Nanobody design against a DUF488 domain-containing protein

The target is a DUF488 domain-containing protein from the Terrabacteria group: MDHIKIKRVYEPPEDTDGKRILVDRLWPRGISKKRAALDSWAKEIAPSPDLRKWFGHEAKKLNDFGKAYRGELTRNPDAMAWASKIADWLKQGDVTLLYAAKNPQVNHALILKDWLEQKILKIEI

Starting nanobody, numbered sequentially along the chain: QVQLQESGGGLVQAGGSLRLSCAASGSIESFDGAGWYRQAPGKQREFVAISVGKIKLAAGSVKGRFTISRDNAKNTVYLQMNSLEPEDTAVYYCNVANEDDAYWGQGTQVTVSA

Predicted complex (target, then binder):
Amino acid sequence: MDHIKIKRVYEPPEDTDGKRILVDRLWPRGISKKRAALDSWAKEIAPSPDLRKWFGHEAKKLNDFGKAYRGELTRNPDAMAWASKIADWLKQGDVTLLYAAKNPQVNHALILKDWLEQKILKIEI
Amino acid sequence: QVQLQESGGGLVQAGGSLRLSCAASGSIESFDGAGWYRQAPGKQREFVAISVGKIKLAAGSVKGRFTISRDNAKNTVYLQMNSLEPEDTAVYYCNVANEDDAYWGQGTQVTVSA
């Protein structure tokens, strides 16, 4: 019933978004904090700057990027802390991860969503 | 469960070279990533280099001087450090990781004197 979703930060906020979490390291261009309507900004779980530069949002790099980014999340204690917090929020409704990248099929939020879902299943045991 | 042990650290003068080795107690082939991190006194642990699939990345401060490699057949991860500077003084830790698990070595001290 309750789900982790991903959505571009530039799309209008909706009541069905639930908790709105920005998962980019840098603030998205052209949007105010009021218009973004965030509940949280989880910049510490965005990809590292060096990995983001290497990735460049190139579709052909997505598989290798995904392996590297999952490794970063696994090594990052803040990522487990966020997984626990998101697990608690999911008891009360949906959680929407917000990102700025233009391509909805080639971005880090896809990888992060999958990683969180797997970790949250293990926490709820 | 994999245990990692670093070696090859020590005292070296500025401009010198060291090669760090990280021996694993078992196969590391199932880990997508291998990496090196370092921690200087009073500072947070920082990224040095990582190897994941076709990716090899090094931190800007060591780019061109440090090279990561791994040999899955020997269950070993390496860091070649050239043109060492006093600012490279730190405890160096190796790491292997996949989406589920990350294992860290105990660390090896590298000290670079002026």

All structures and outcomes here come from prediction rather than measurement.

1. The edit A102→I enlarges a binder CDR3 residue that rests against target R75. The modelled interaction gets far weaker, and no reliable pose emerges. A branched side chain may fit badly beside the arginine. The starting design remains the reference, the one to beat.

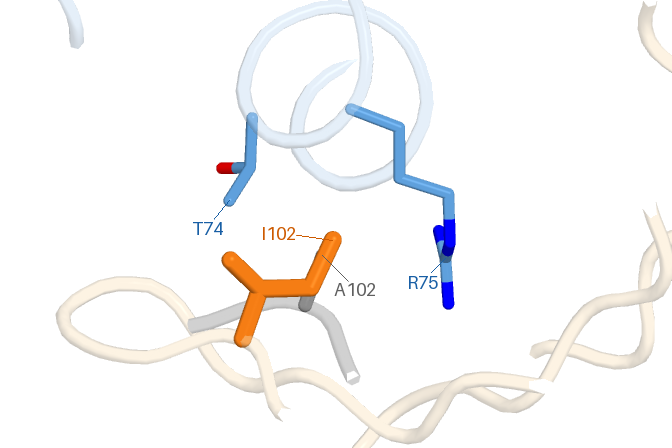
A102→I near target T74 and R75, with the old side chain gray, the new one orange and target residues blue. Each close-up shows one of several predicted models, with close polar atoms joined by dashes; some don't hold up in repeat predictions, and the text doesn't count them.

2. This design combines I55→R and L57→Y in CDR2 with A97→D in CDR3. Binder I55 touches target W54 and D64, L57 touches D50, L51 and W54, and A97 touches R75. It is a far poorer predicted binder, with no dependable pose. Disturbed packing around W54 is plausible, but no edit is isolated.

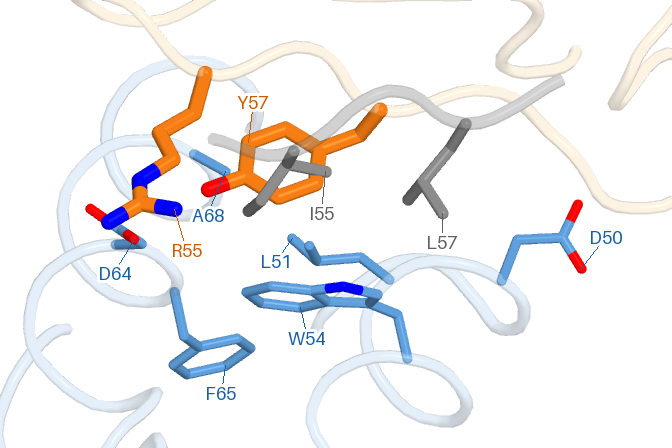
L57→Y and I55→R with target D50, L51, W54 and D64.

3. L57→F alone replaces the leucine lying against target D50, L51 and W54. The edit is predicted to diminish binding sharply, leaving the binder's placement uncertain. Since phenylalanine is also hydrophobic, shape probably matters at this patch.

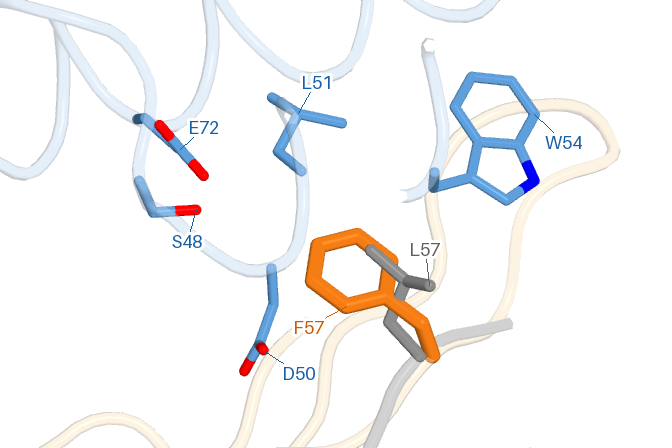
L57→F beside target D50, L51 and W54.

4. N95→V changes a CDR3 asparagine that lies against target R75 and hydrogen-bonds to it. The modelled interaction becomes much weaker, without a trustworthy pose. Valine's side chain cannot accept a hydrogen bond from arginine, which may account for the loss.

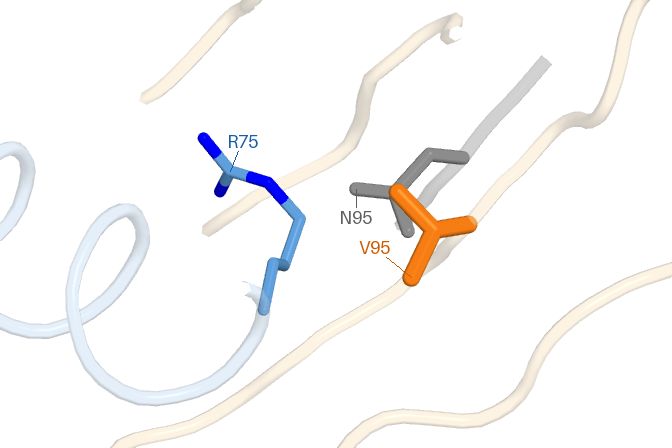
N95→V beside target R75.

5. D32→P in CDR1 comes with G53→R and I55→H in CDR2. Binder D32 rests on target K67, G53 grazes D64, and I55 meets W54 and D64. Together the edits are predicted to diminish binding greatly. No convincing complex results, and any of the three could be responsible.

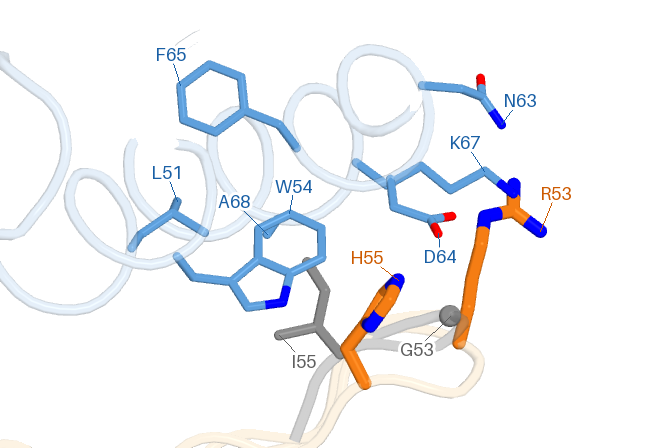
I55→H and G53→R, laid onto the earlier pose, near target W54, D64 and K67.

6. D32→A, L57→Q and N95→Q alter the residues touching target K67, the D50/L51/W54 patch and R75, respectively. The result is a much poorer predicted binder whose pose is unresolved. Polar glutamine may suit the hydrophobic patch badly, though the edits cannot be separated.

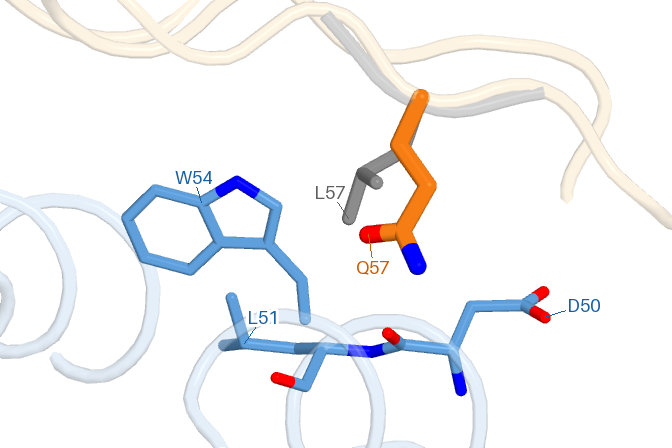
L57→Q, laid onto the earlier pose, with target D50, L51 and W54.

7. A97→H replaces the small CDR3 side chain against target R75. The modelled interaction gets stronger, and this design becomes the reference. H97 lies over target G71 and hydrogen-bonds to R75 and the K67 backbone. Binder K54 gains a backbone hydrogen bond to target D64, while N98 and E99 lose theirs to T74. The ring probably uses the room above the glycine to reach polar partners on either side.

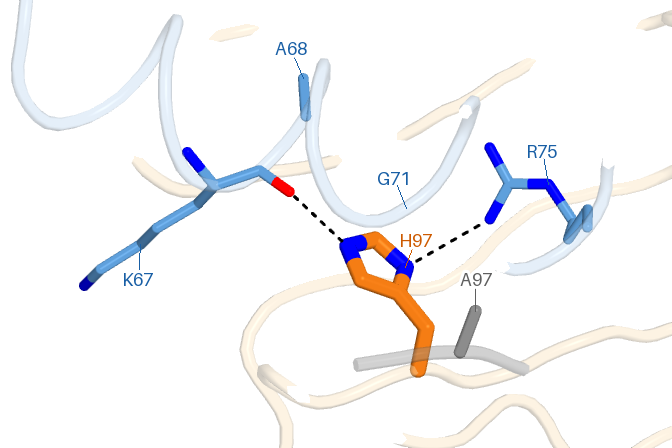
A97→H among target K67, A68, G71 and R75.

8. This design makes V52→A and A58→Y in CDR2 and E99→T in CDR3. Binder V52 contacts target K67 and A68, A58 skims D50, and E99 forms a salt bridge with R70. Predicted binding is about unchanged, so the reference stays. A52 and Y58 keep the old contacts. T99 meets target W115 and Q118, with backbone hydrogen bonds to T74 and K119. Binder D32 takes over the R70 salt bridge, perhaps compensating.

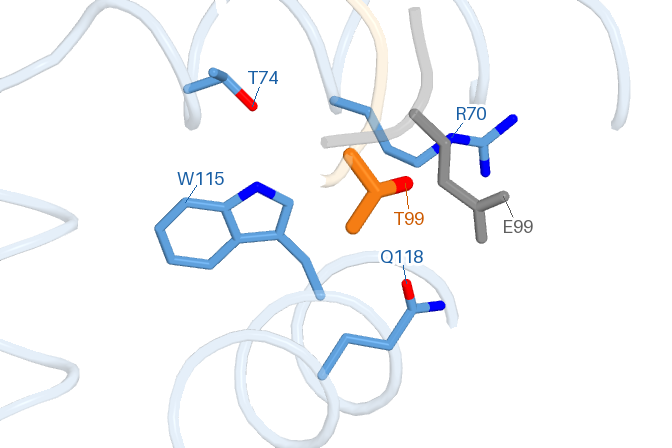
E99→T with target R70, T74, W115 and Q118.

9. G33→S adds a side chain at a CDR1 position with no steady target contact. It is predicted to diminish binding severely, and the binder cannot be placed with confidence. Contacts do not explain this; the loop may need glycine's size or flexibility.

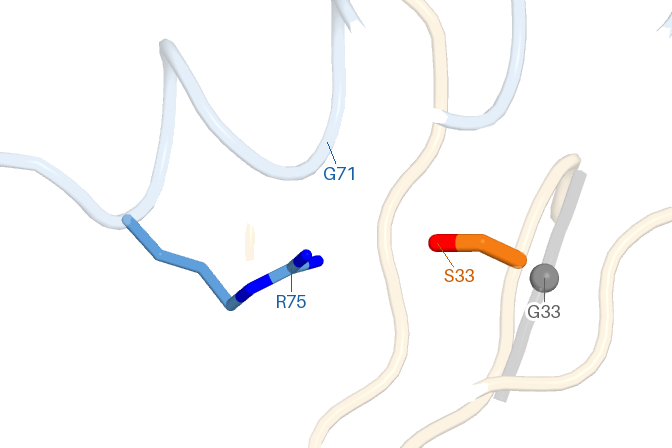
G33→S near target G71 and R75.

10. L57→A shortens the leucine that, in this reference, touches target L51 and W54. A far poorer predicted binder results, with no reliable pose. Alanine is probably too short to cover these hydrophobic residues.

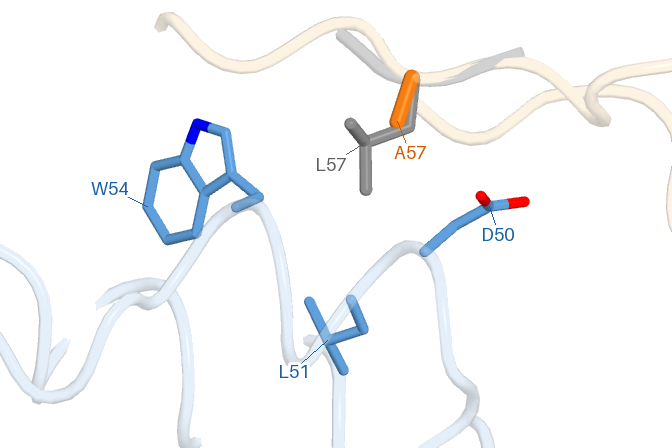
L57→A, laid onto the earlier pose, beside target D50, L51 and W54.

11. D32→E joins V52→A and E99→T. Binder D32 touches target K67, V52 touches K67 and A68, and E99 pairs with R70. This is a better predicted binder, and all three edits enter the reference. E32 keeps the K67 contact and forms a salt bridge with R70, A52 retains its packing, and T99 rests on R70. Binder I50 gains contact with target A68, while Y37 loses its hydrogen bond to R75. Comparison with design 8 suggests that glutamate's reach helps, though that design also carries A58→Y.

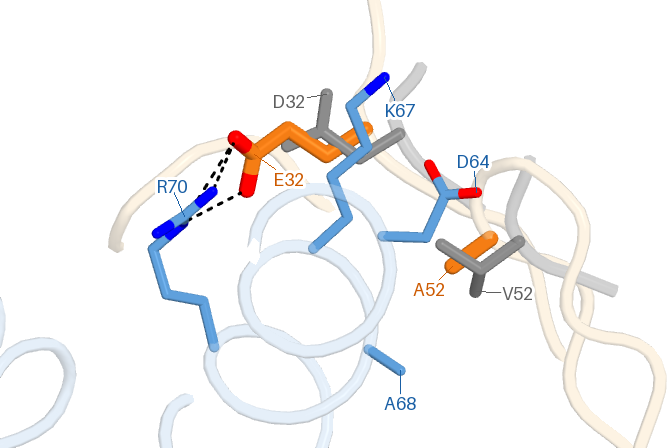
V52→A and D32→E with target K67, A68 and R70.

12. A52→F, T99→A and D100→W come together. Binder A52 sits on target K67 and A68, and T99 on R70, while D100 in CDR3 contacts K119 and forms a salt bridge with K122. The modelled interaction gets weaker. F52 meets target W54, D64 and A68, A99 makes a backbone hydrogen bond to T74, and W100 lies against Q118. Losing the K122 salt bridge may contribute, as may the loss of binder K54 and I55 contacts with target D64.

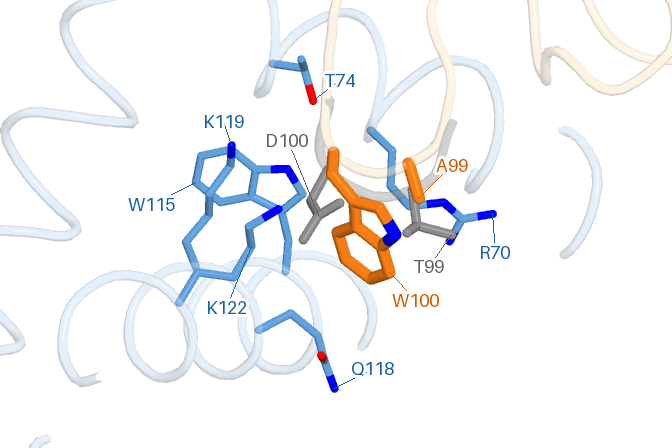
D100→W and T99→A near target R70, T74, Q118, K119 and K122.

13. G33→S is made on the current reference, where the glycine just brushes target R75. The edit is predicted to diminish binding greatly. S33 hydrogen-bonds to R75, but binder H97 loses its bonds to R75 and the K67 backbone. A side chain here may disrupt neighboring contacts, which would also fit design 9.

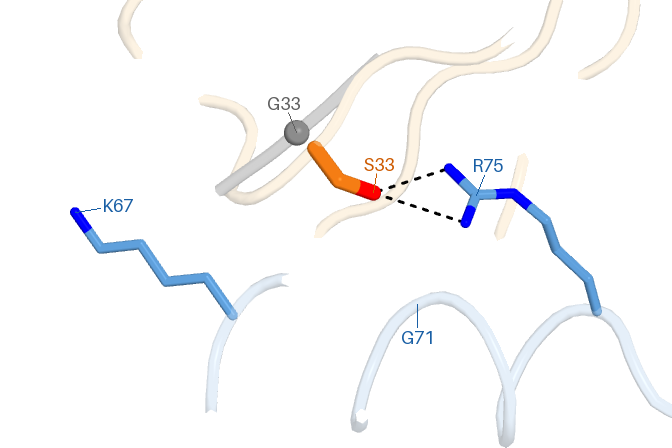
G33→S with target K67, G71 and R75.

14. E32→Q removes the charge from the residue that touches target K67 and pairs with R70. The design is a poorer predicted binder. Q32 still meets K67, but the salt bridge is gone. The two side chains are similar in size, so charge is the likely difference.

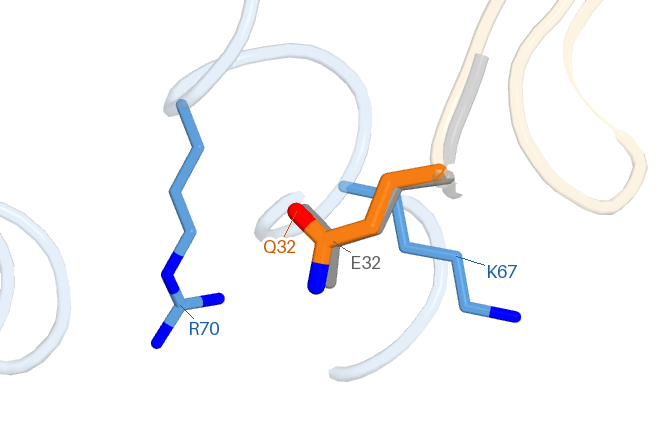
E32→Q beside target K67 and R70.

15. I55→M swaps the branched CDR2 residue on target W54 and D64 for a longer, flexible one. It is predicted to boost binding and joins the reference. M55 lies against target L51 and W54 and makes a backbone hydrogen bond to D64. Binder L57 regains contact with W54, and Y37 its hydrogen bond to R75, although N95 and H97 pack less against R75. Methionine probably follows the hydrophobic surface more closely.

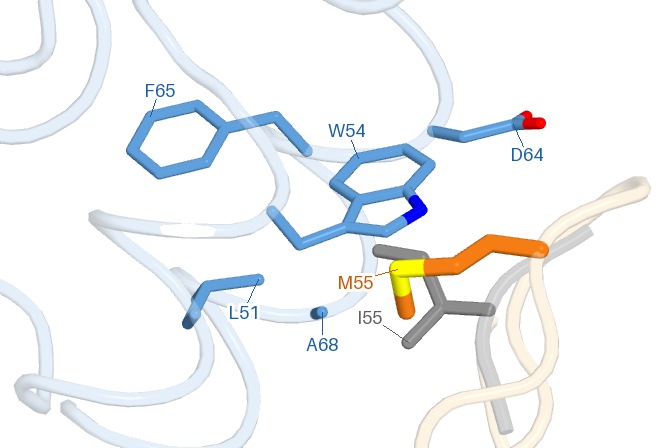
I55→M with target L51, W54 and D64.

16. A102→H replaces the alanine against target R75 with a polar ring. The modelled interaction gets weaker, even though H102 touches both T74 and R75. The contacts do not explain the loss, but together with design 1 it suggests a preference for a small residue.

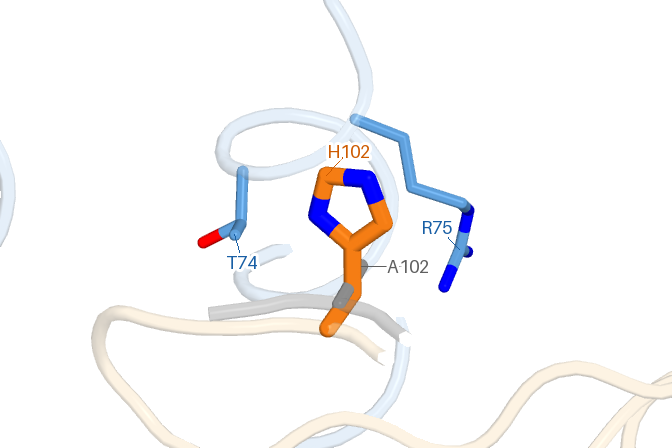
A102→H beside target T74 and R75.

17. G53→K puts a long, positive side chain where CDR2 lightly brushes target D64 and K67. The design is a far poorer predicted binder and has no dependable pose. Crowding, repulsion from K67 or loop strain could be responsible, and each could also apply to G53→R in design 5.

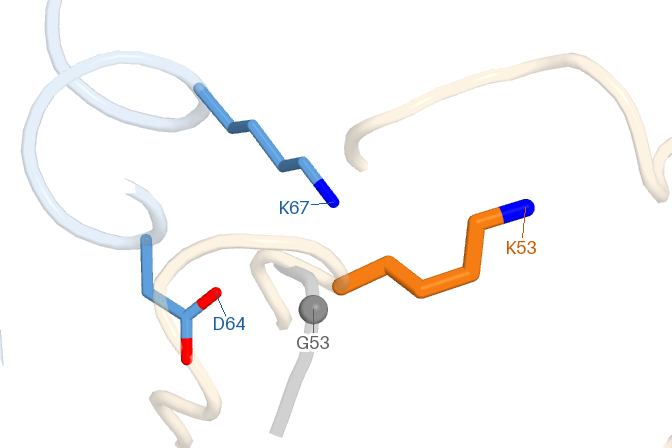
G53→K, laid onto the earlier pose, near target D64 and K67.

18. E32→I places a hydrophobic residue where glutamate lies against target K67 and R70 and pairs with the latter. The edit is predicted to diminish binding. I32 keeps both packing contacts without the salt bridge, again pointing to the value of negative charge.

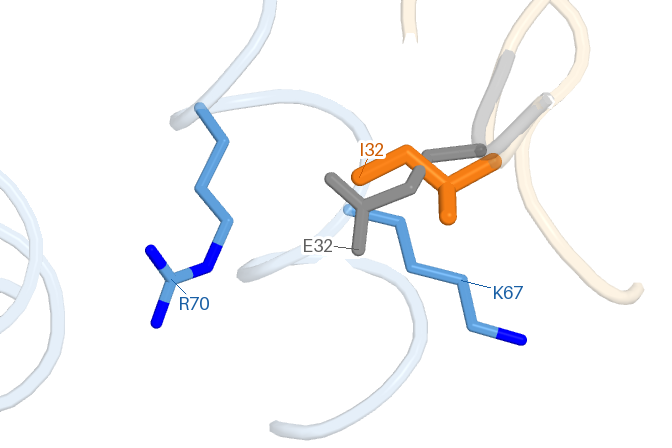
E32→I with target K67 and R70.

19. T99→R replaces a threonine that only skims target R70, T74, W115 and K119. The modelled interaction stays about the same, and the reference keeps T99. R99 forms a salt bridge with target D114 but also lies against the positively charged R70, so attraction and repulsion may cancel.

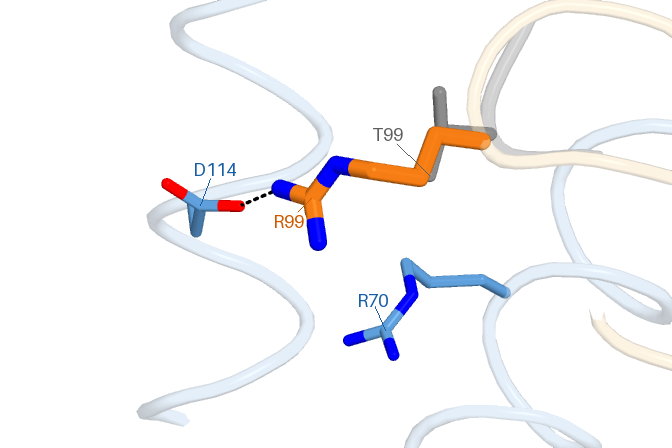
T99→R with target R70 and D114.

The best overall is design 15, a far better predicted binder than the start, carrying D32→E, V52→A, I55→M, A97→H and E99→T: QVQLQESGGGLVQAGGSLRLSCAASGSIESFEGAGWYRQAPGKQREFVAISAGKMKLAAGSVKGRFTISRDNAKNTVYLQMNSLEPEDTAVYYCNVHNTDDAYWGQGTQVTVSA

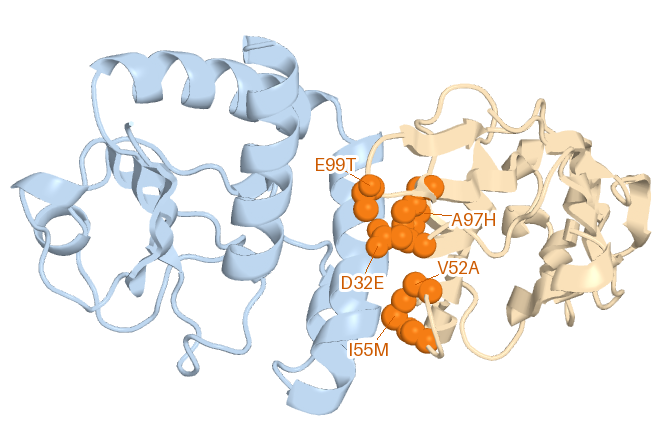
The final complex, with the target pale blue, the binder pale orange and side chains that differ from the start as orange spheres.

The predictions favor a binder that pairs well-fitted hydrophobic packing with polar partners for the target's basic residues. At target L51 and W54, they favor methionine at binder position 55 and leucine at 57, where both phenylalanine and alanine fare much worse. Around target G71 and R75, they favor hydrogen bonding from binder H97 and N95 and a small residue at 102, with framework Y37 and W104 also lying against the arginine.

Glutamate is preferred at binder position 32, opposite target R70. Binder D100 pairs with target K122, though its contribution is never isolated. Alanine appears sufficient at 52, against target K67 and A68, and position 99 seems tolerant.

The predictions argue against replacing binder G33 or G53, resizing L57, enlarging A102, making N95 hydrophobic or neutralizing E32. A new contact with target R75 is also unlikely to help if it costs the hydrogen bonds that H97 already makes.